Tuning a nanobody against an Xre/MbcA/ParS-like antitoxin domain

The surface this nanobody is meant to cover runs from the target's N-terminus across several helical stretches and a connecting loop, mixing aromatic and aliphatic side chains with charged ones. The target is an antitoxin Xre/MbcA/ParS-like toxin-binding domain-containing protein from Pseudomonadota. Nothing here is measured at the bench: both the structures and the outcomes are computed predictions.

Target sequence: MTENFAVQYSKVLKRATQVLGSREAAERWMAAPALGLERRRPIDMLSNAEDLEVLETFLGRIEYGVYH

Starting nanobody: EVQLVESGGGLVQPGRSLTLSCAASGFTIIGYVLGWYRQAPGKQRELVAAILADYTYYADSVKGRFTISRDNAKNSIYLQMNSLRPEDTALYYCAAVDVDDPSKEYWGQGTQVTVSS

Backbone model:
């Protein structure tokens, strides 16, 4: 799981790019603390499956809000 | 030809410092996720630190003691290891993974770090 940090980064970045509308916005989101993630940075949440599921759920909530 | 070559490993006493270097050739490190991994005997390889652009990540076991950095002009990455402990003993590898195509990953041969009292 932790051995593939860069692979998980690339996967989450692609998802975030689709959701947030640009790669630059996704990269900033990856590196910035978020209130909805207990002020964790998404890039610090790539090391285990539980945190990856939290990220996918969080991005799904943003995506649903956009399609309201 | 793509290569990553680590150097700077050695035998040190606990509490001392080492700096590992990783020189890349055959590609530019810009645009890659760059990382240091380690593998102790009988254990799985683990990520120690990673850097992409201005972002850094550290495993909990090394936070506050290790610092990853890069020098784009020298096409190199570094790991400054302070306050070394016996549990840091491992073979240390650098790795580079293309952000846009993670099947393009490159690994060094490793440099041994041994921390022994």
């Amino acid at each position: 799981m932790t051995e593939n940090f860069a692979v998980q980064y690339s996967k989450v970045l692609k998802r975030a790019t689709q959701v947030l509308g640009s790669r630059e916005a996704a990269e900033r989101w990856m590196a910035a603390p978020a209130l909805g993630l207990e002020r964790r940075r998404p890039i610090d949440m790539l090391s285990n499956a539980e945190d990856l599921e939290v990220l996918e759920t969080f991005l799904g909530r943003i995506e649903y809000g956009v399609y309201h | 030809e793509v290569q990553l070559v680590e150097s700077g490993g050695g035998l040190v006493q606990p509490g001392r410092s080492l700096t590992l270097s990783c020189a890349a050739s055959g590609f530019t490190i810009i645009g890659y996720v760059l990382g240091w991994y380690r593998q102790a005997p009988g254990k799985q390889r683990e990520l120690v630190a990673a850097i992409l652009a201005d972002y850094t990540y550290y495993a909990d076991s090394v936070k506050g003691r290790f610092t990853i950095s890069r020098d784009n002009a020298k096409n190199s990455i570094y790991l400054q290891m302070n306050s070394l402990r016996p549990e840091d003993t491992a073979l240390y590898y650098c790795a580079a993974v293309d952000v846009d195509d993670p099947s393009k990953e490159y690994w060094g041969q490793g440099t041994q770090v041994t921390v022994s009292s």

Each variant is built on and compared with the template, the best design so far. The first template is the starting nanobody, which has no reliable predicted placement on the target. Mutations are always in the binder, and numbering runs sequentially along each chain rather than by an antibody scheme.

Checked in silico, I30S+V33I+L34M in CDR1 looks like a wash. Neither this variant nor the template settles into a clear position on the target, so there are no contacts to compare. The mutations are dropped.

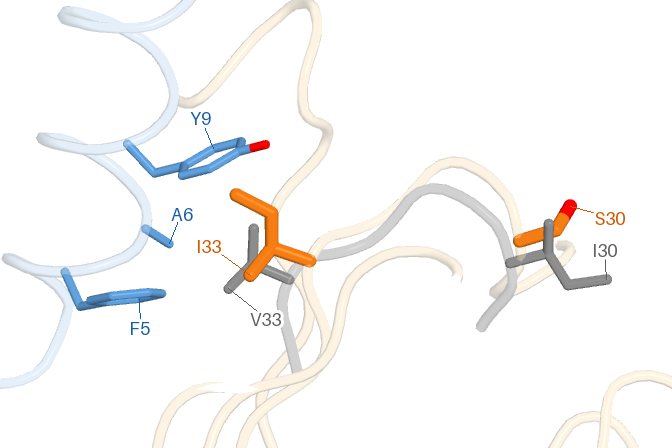
V33I and I30S near target Phe5, Ala6 and Tyr9, with old side chains in gray, new ones in orange and target residues in blue. Dashes in these pictures mark polar contacts in a single prediction; only those that persist from model to model count as bonds in the text.

The D100W variant is predicted to lose affinity for the target. It trades a small CDR3 acid for a bulky aromatic ring, but with neither complex dependably modelled, the cause is unclear.

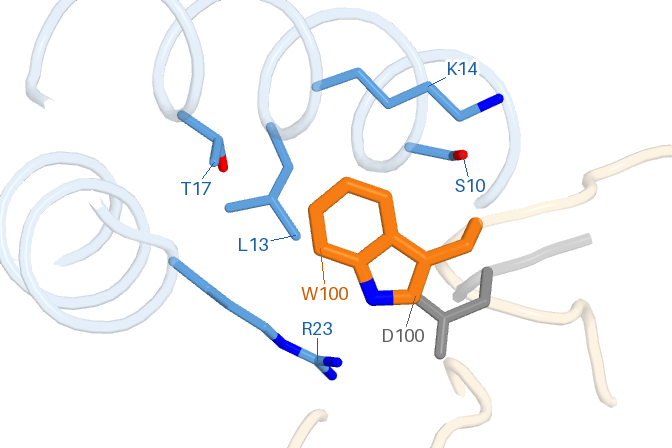
D100W with target Ser10, Leu13, Lys14 and Arg23.

In CDR2, L52V greatly strengthens predicted binding. The nanobody now takes up a definite position, with its Val52 resting against target Tyr9. Valine is shorter than leucine and branches closer to the backbone, a shape that may fit better beside the ring. This variant becomes the template.

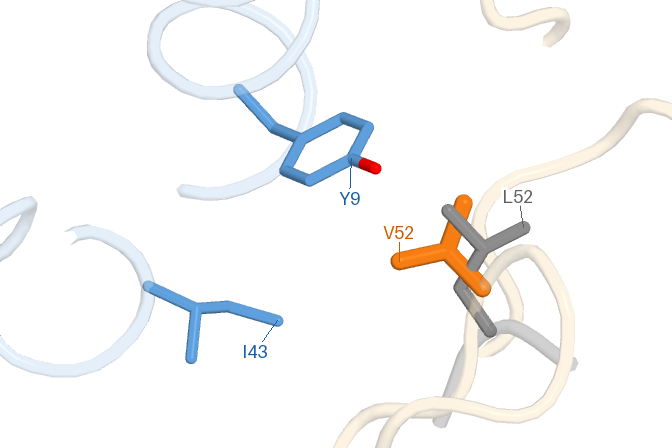
L52V beside target Tyr9 and Ile43.

Against the target, V99E in CDR3 makes for a worse predicted binder. The binder's Val99 lies against target Tyr9 and makes a backbone hydrogen bond to target Ser10. Glutamate keeps that bond and forms a salt bridge with target Arg23, while binder Pro102 draws closer to target Val7 and Ser10. However, the new side chain leaves Tyr9 and sits near the target's negatively charged Glu27, costs that apparently outweigh the gains.

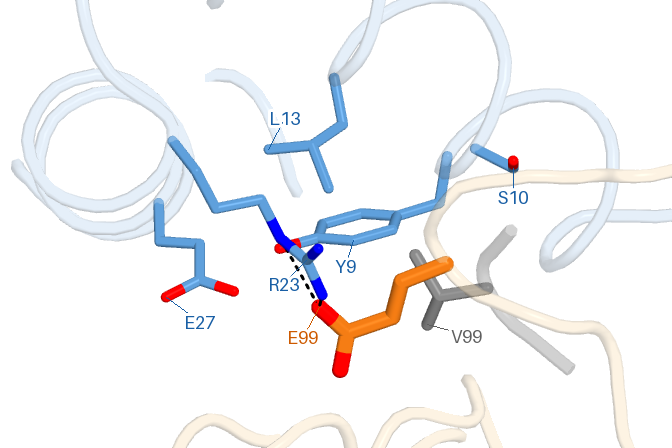
V99E among target Tyr9, Ser10, Arg23 and Glu27.

Modelled next, A50D in CDR2 looks like a major downgrade. The binder's Ala50 sits against target Phe5, and with aspartate there the nanobody can no longer be placed reliably. A likely reason is the cost of pulling a charge out of water and setting it against a nonpolar ring.

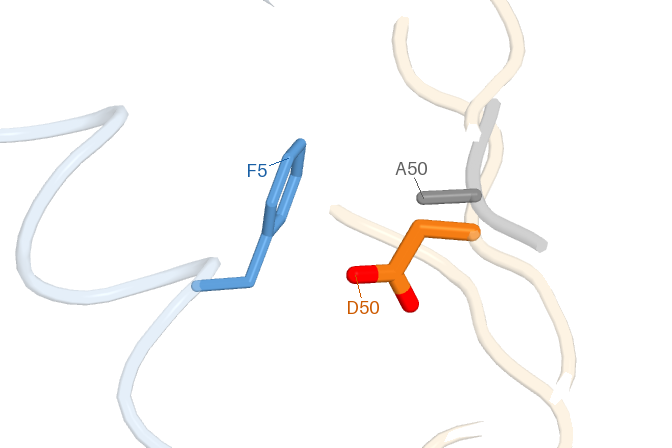
A50D next to target Phe5.

The V52W+Y57E+D100Y variant is expected to lose much of its affinity. In the template, binder Val52 meets target Tyr9, binder Tyr57 lies across target Phe5, Ile43 and Asp44, and binder Asp100 forms a salt bridge with target Arg23. The variant changes the size or charge of all three and yields no convincing complex, so the blame cannot be divided.

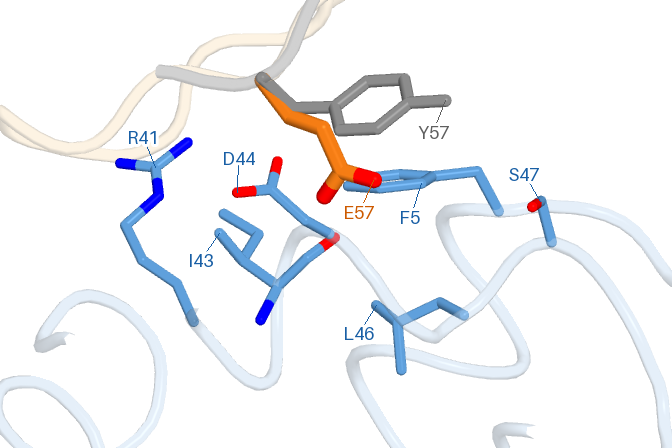
Y57E, with the variant laid onto the earlier design's pose, near target Phe5, Arg41, Ile43 and Asp44.

Spanning CDR2 and CDR3, A50F+Y55F+P102A sharply weakens predicted binding. Before the change, binder Ala50 contacts target Phe5, binder Tyr55 leans on target Glu27 and Ala31, and binder Pro102 grazes target Val7 and Ser10. Afterwards the nanobody's position is uncertain. Crowding by phenylalanine at position 50 is plausible, though this variant does not isolate it.

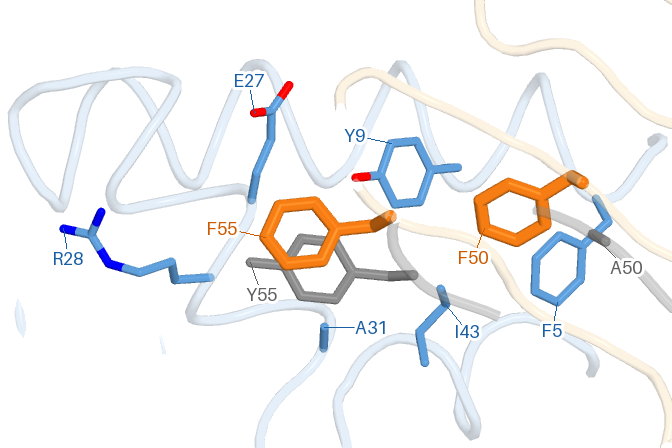
Y55F and A50F with target Phe5, Tyr9, Glu27 and Ala31.

Checked alone in silico, P102A looks like a downgrade. Proline's light touch on target Val7 and Ser10 shrinks to a brush with Val7, and its rigid ring may also have helped shape CDR3. The loss is smaller than the triple mutant's, suggesting that A50F, Y55F or both add harm there.

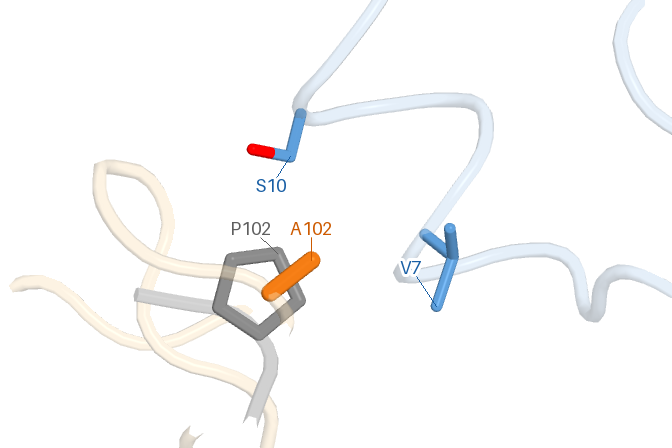
P102A beside target Val7 and Ser10.

The V33D variant is predicted to suffer a large drop in affinity. In CDR1, Val33 nestles among target Phe5, Ala6 and Tyr9, whereas aspartate leaves no trustworthy arrangement of the two proteins. As at binder position 50, this hydrophobic patch seems to reject a carboxylate.

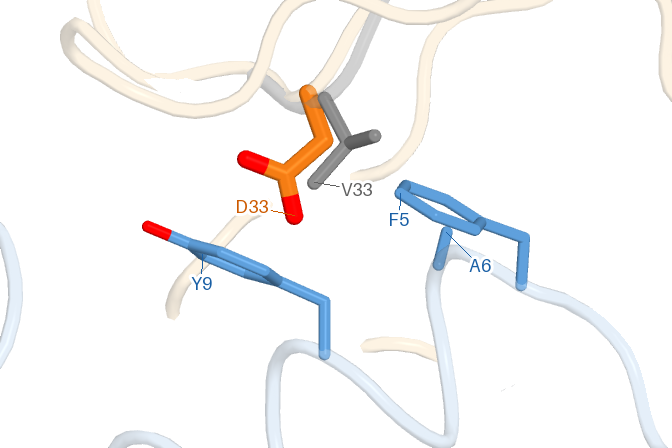
V33D, with the variant laid onto the earlier design's pose, facing target Phe5, Ala6 and Tyr9.

With a mutation in each CDR, V33L+Y55L+V97L weakens modelled binding. Binder Leu33 retains target Phe5, Ala6 and Tyr9 as partners, and binder Leu97 retains Ala6. Position 55 keeps target Ala31 but exchanges Glu27 for Met30 and Ile43, and binder Pro102 closes on target Ser10. These reasonable-looking contacts do not explain the loss.

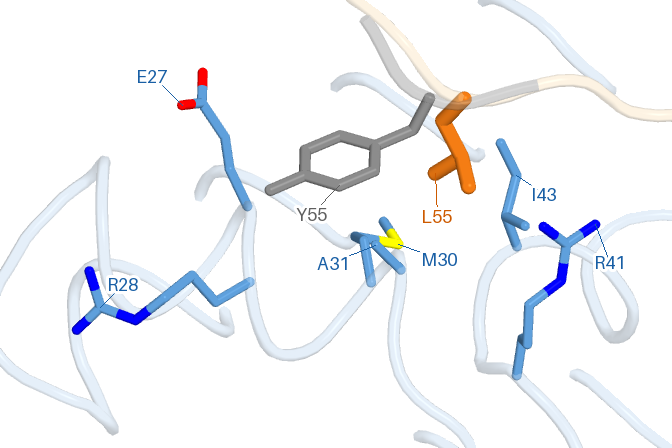
Y55L near target Glu27, Met30, Ala31 and Ile43.

V52M makes for an essentially unchanged binder in the prediction. Methionine reaches target Phe5 as well as Tyr9, and binder Pro102 settles onto target Val7, with no net benefit. Position 52 can evidently hold a longer, flexible chain, so leucine's trouble may be shape more than size. The template keeps valine.

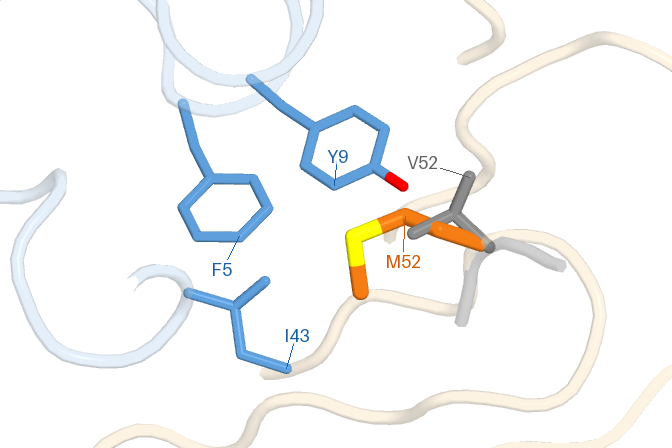
V52M with target Phe5, Tyr9 and Ile43.

In silico, V33T looks like an upgrade. Threonine holds on to target Phe5 and Ala6 but lets go of Tyr9, while binder Pro102 now sits firmly against target Val7 and Ser10. Being uncharged and shaped like valine may let threonine fit where aspartate cannot, although the contacts do not clearly explain the gain. V33T joins the template.

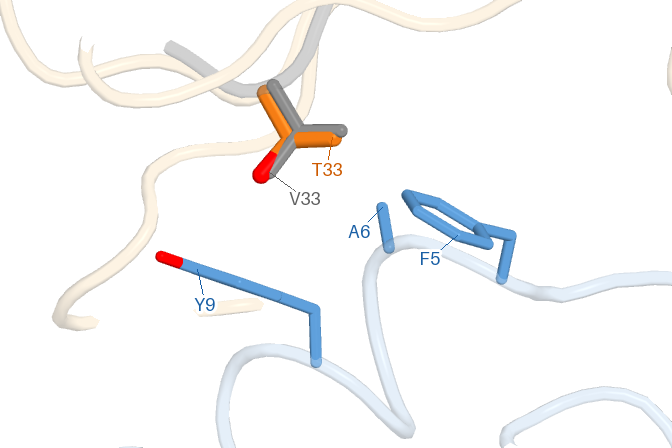
V33T facing target Phe5, Ala6 and Tyr9.

The D54V variant is predicted to lose affinity. Neither side chain at this CDR2 position touches the target consistently, so the effect is probably indirect. Binder Ala53 loses its contact with target Glu27 while binder Tyr37 and Glu105 pick up target Asn4, hinting at a shift in how the nanobody sits.

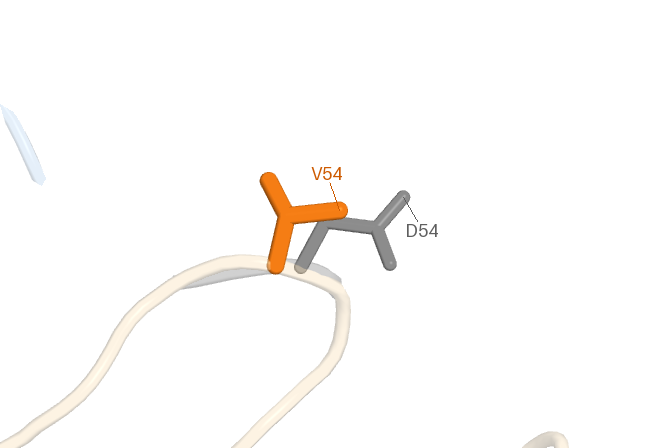
D54V, with no target residue close enough to be drawn.

Also in CDR2, T56Q leaves predicted binding about as it is. Both residues make a backbone hydrogen bond to target Arg41, which presumably depends little on the side chain. Threonine stays.

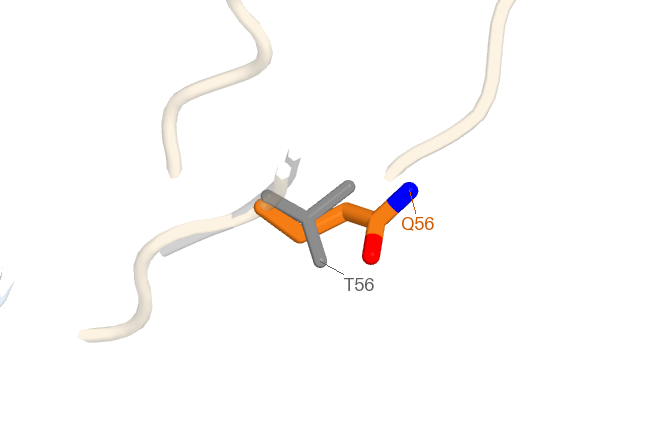
T56Q, with no target residue near enough to show.

Against the target, Y55K+T56E+P102Q makes for a far worse predicted binder. In the template these positions meet target Ala31, Arg41, and Val7 with Ser10, respectively, but the variant has no well-defined placement. The new CDR2 charges and the loss of proline could each contribute.

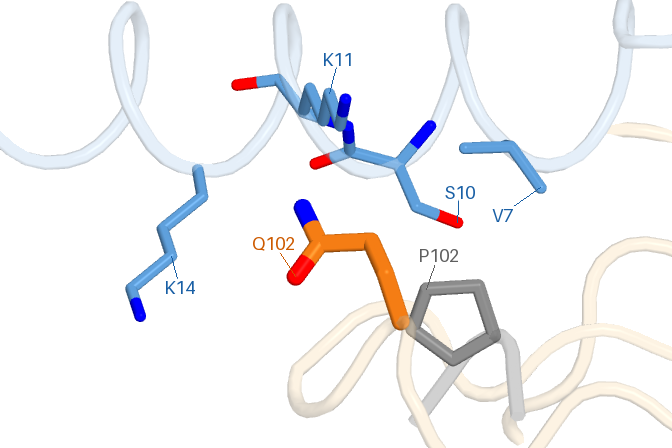
P102Q near target Val7, Ser10, Lys11 and Lys14.

When modelled, V52Y looks like a downgrade. Tyrosine keeps target Tyr9, presses on target Glu27 and hydrogen bonds to both Glu27 and Arg23. Binder Val99 and Glu105 also gain contacts, with target Ser10 and Asn4 respectively, but binder Ala53 comes away from Glu27. The rigid ring may displace CDR2 at a cost the new bonds do not repay.

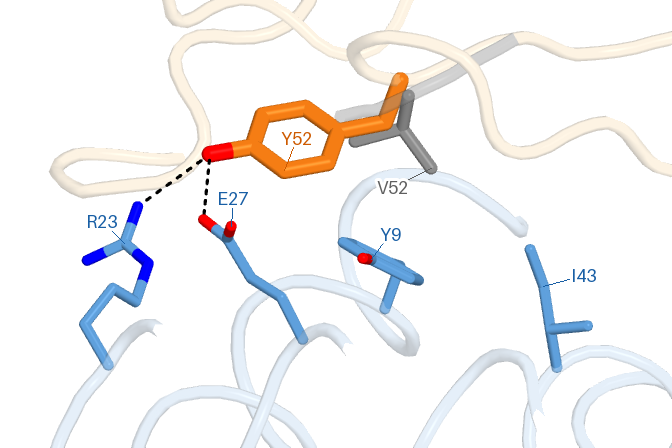
V52Y among target Tyr9, Arg23, Glu27 and Ile43.

The Y55G variant is expected to gain affinity. Tyrosine rests on target Ala31, which glycine hardly reaches, but neighboring binder Asp54 now lies against target Glu27 and Arg28 and hydrogen bonds to the Arg28 backbone. Glycine's small size and flexibility may let the loop settle closer, even though this brings two acids together. Y55G is carried forward.

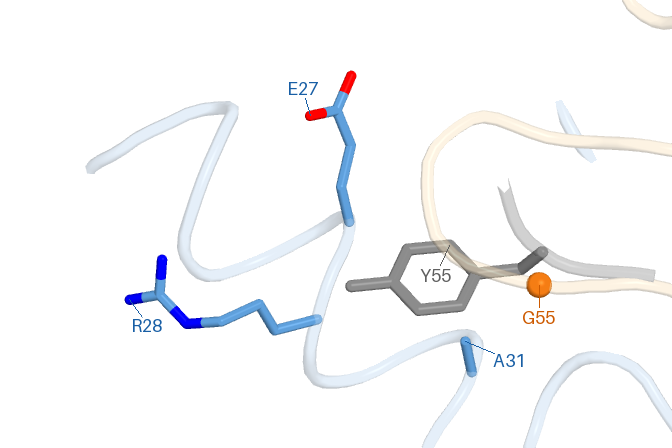
Y55G beside target Glu27, Arg28 and Ala31.

Across the three CDRs, T33L+D54V+K104I strengthens predicted binding. Binder Leu33 reaches target Tyr9 in addition to Phe5 and Ala6. Binder Val54 stays against target Glu27 without the charge repulsion, though it gives up target Arg28, and binder Ala53 loses its Glu27 contact. Position 104 has no lasting contact before or after. D54V hurts in the earlier template and may suit this one because position 54 now meets an acid, but no single mutation can take the credit. All three are kept.

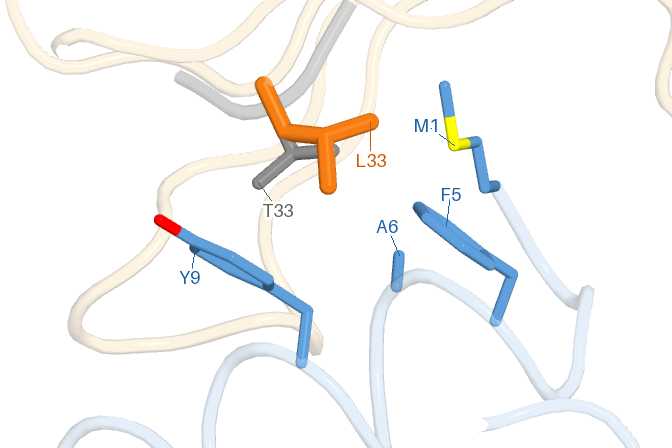
T33L with target Met1, Phe5, Ala6 and Tyr9.

That variant is the best overall. It differs from the start by V33L+L52V+D54V+Y55G+K104I, has a confidently modelled interface and is predicted to be a far better binder.

Final nanobody: EVQLVESGGGLVQPGRSLTLSCAASGFTIIGYLLGWYRQAPGKQRELVAAIVAVGTYYADSVKGRFTISRDNAKNSIYLQMNSLRPEDTALYYCAAVDVDDPSIEYWGQGTQVTVSS

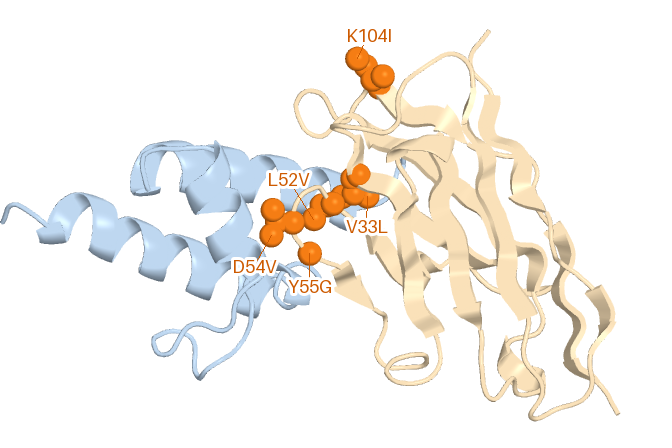
The whole final complex, with the target in pale blue, the binder in pale orange and side chains that differ from the start as orange spheres.

The predictions favor a binder that covers the target's Phe5, Ala6 and Tyr9 with uncharged, well-fitting side chains. On the binder, that means valine or methionine at 52, alanine at 50, valine at 97 and 99, and threonine or, in the final combination, leucine at 33. Binder Tyr57 and framework Leu47 complete the cover over target Phe5.

Around that core, the favored design pairs binder Asp100 with target Arg23, sets binder Pro102 against target Val7 and Ser10, and makes backbone hydrogen bonds from positions 56, 99 and 100 to target Arg41, Ser10 and Lys14. Framework Tyr37 and Arg45 meet target Glu3 and Thr2. Glycine is preferred at binder position 55, and valine at 54 appears in an improvement only once that glycine is present.

The predictions disfavor acids at binder positions 33, 50 and 99, leucine or tyrosine at 52, and replacing the proline at 102. On this surface, an extra salt bridge or hydrogen bond seems to be worth less than a good hydrophobic fit.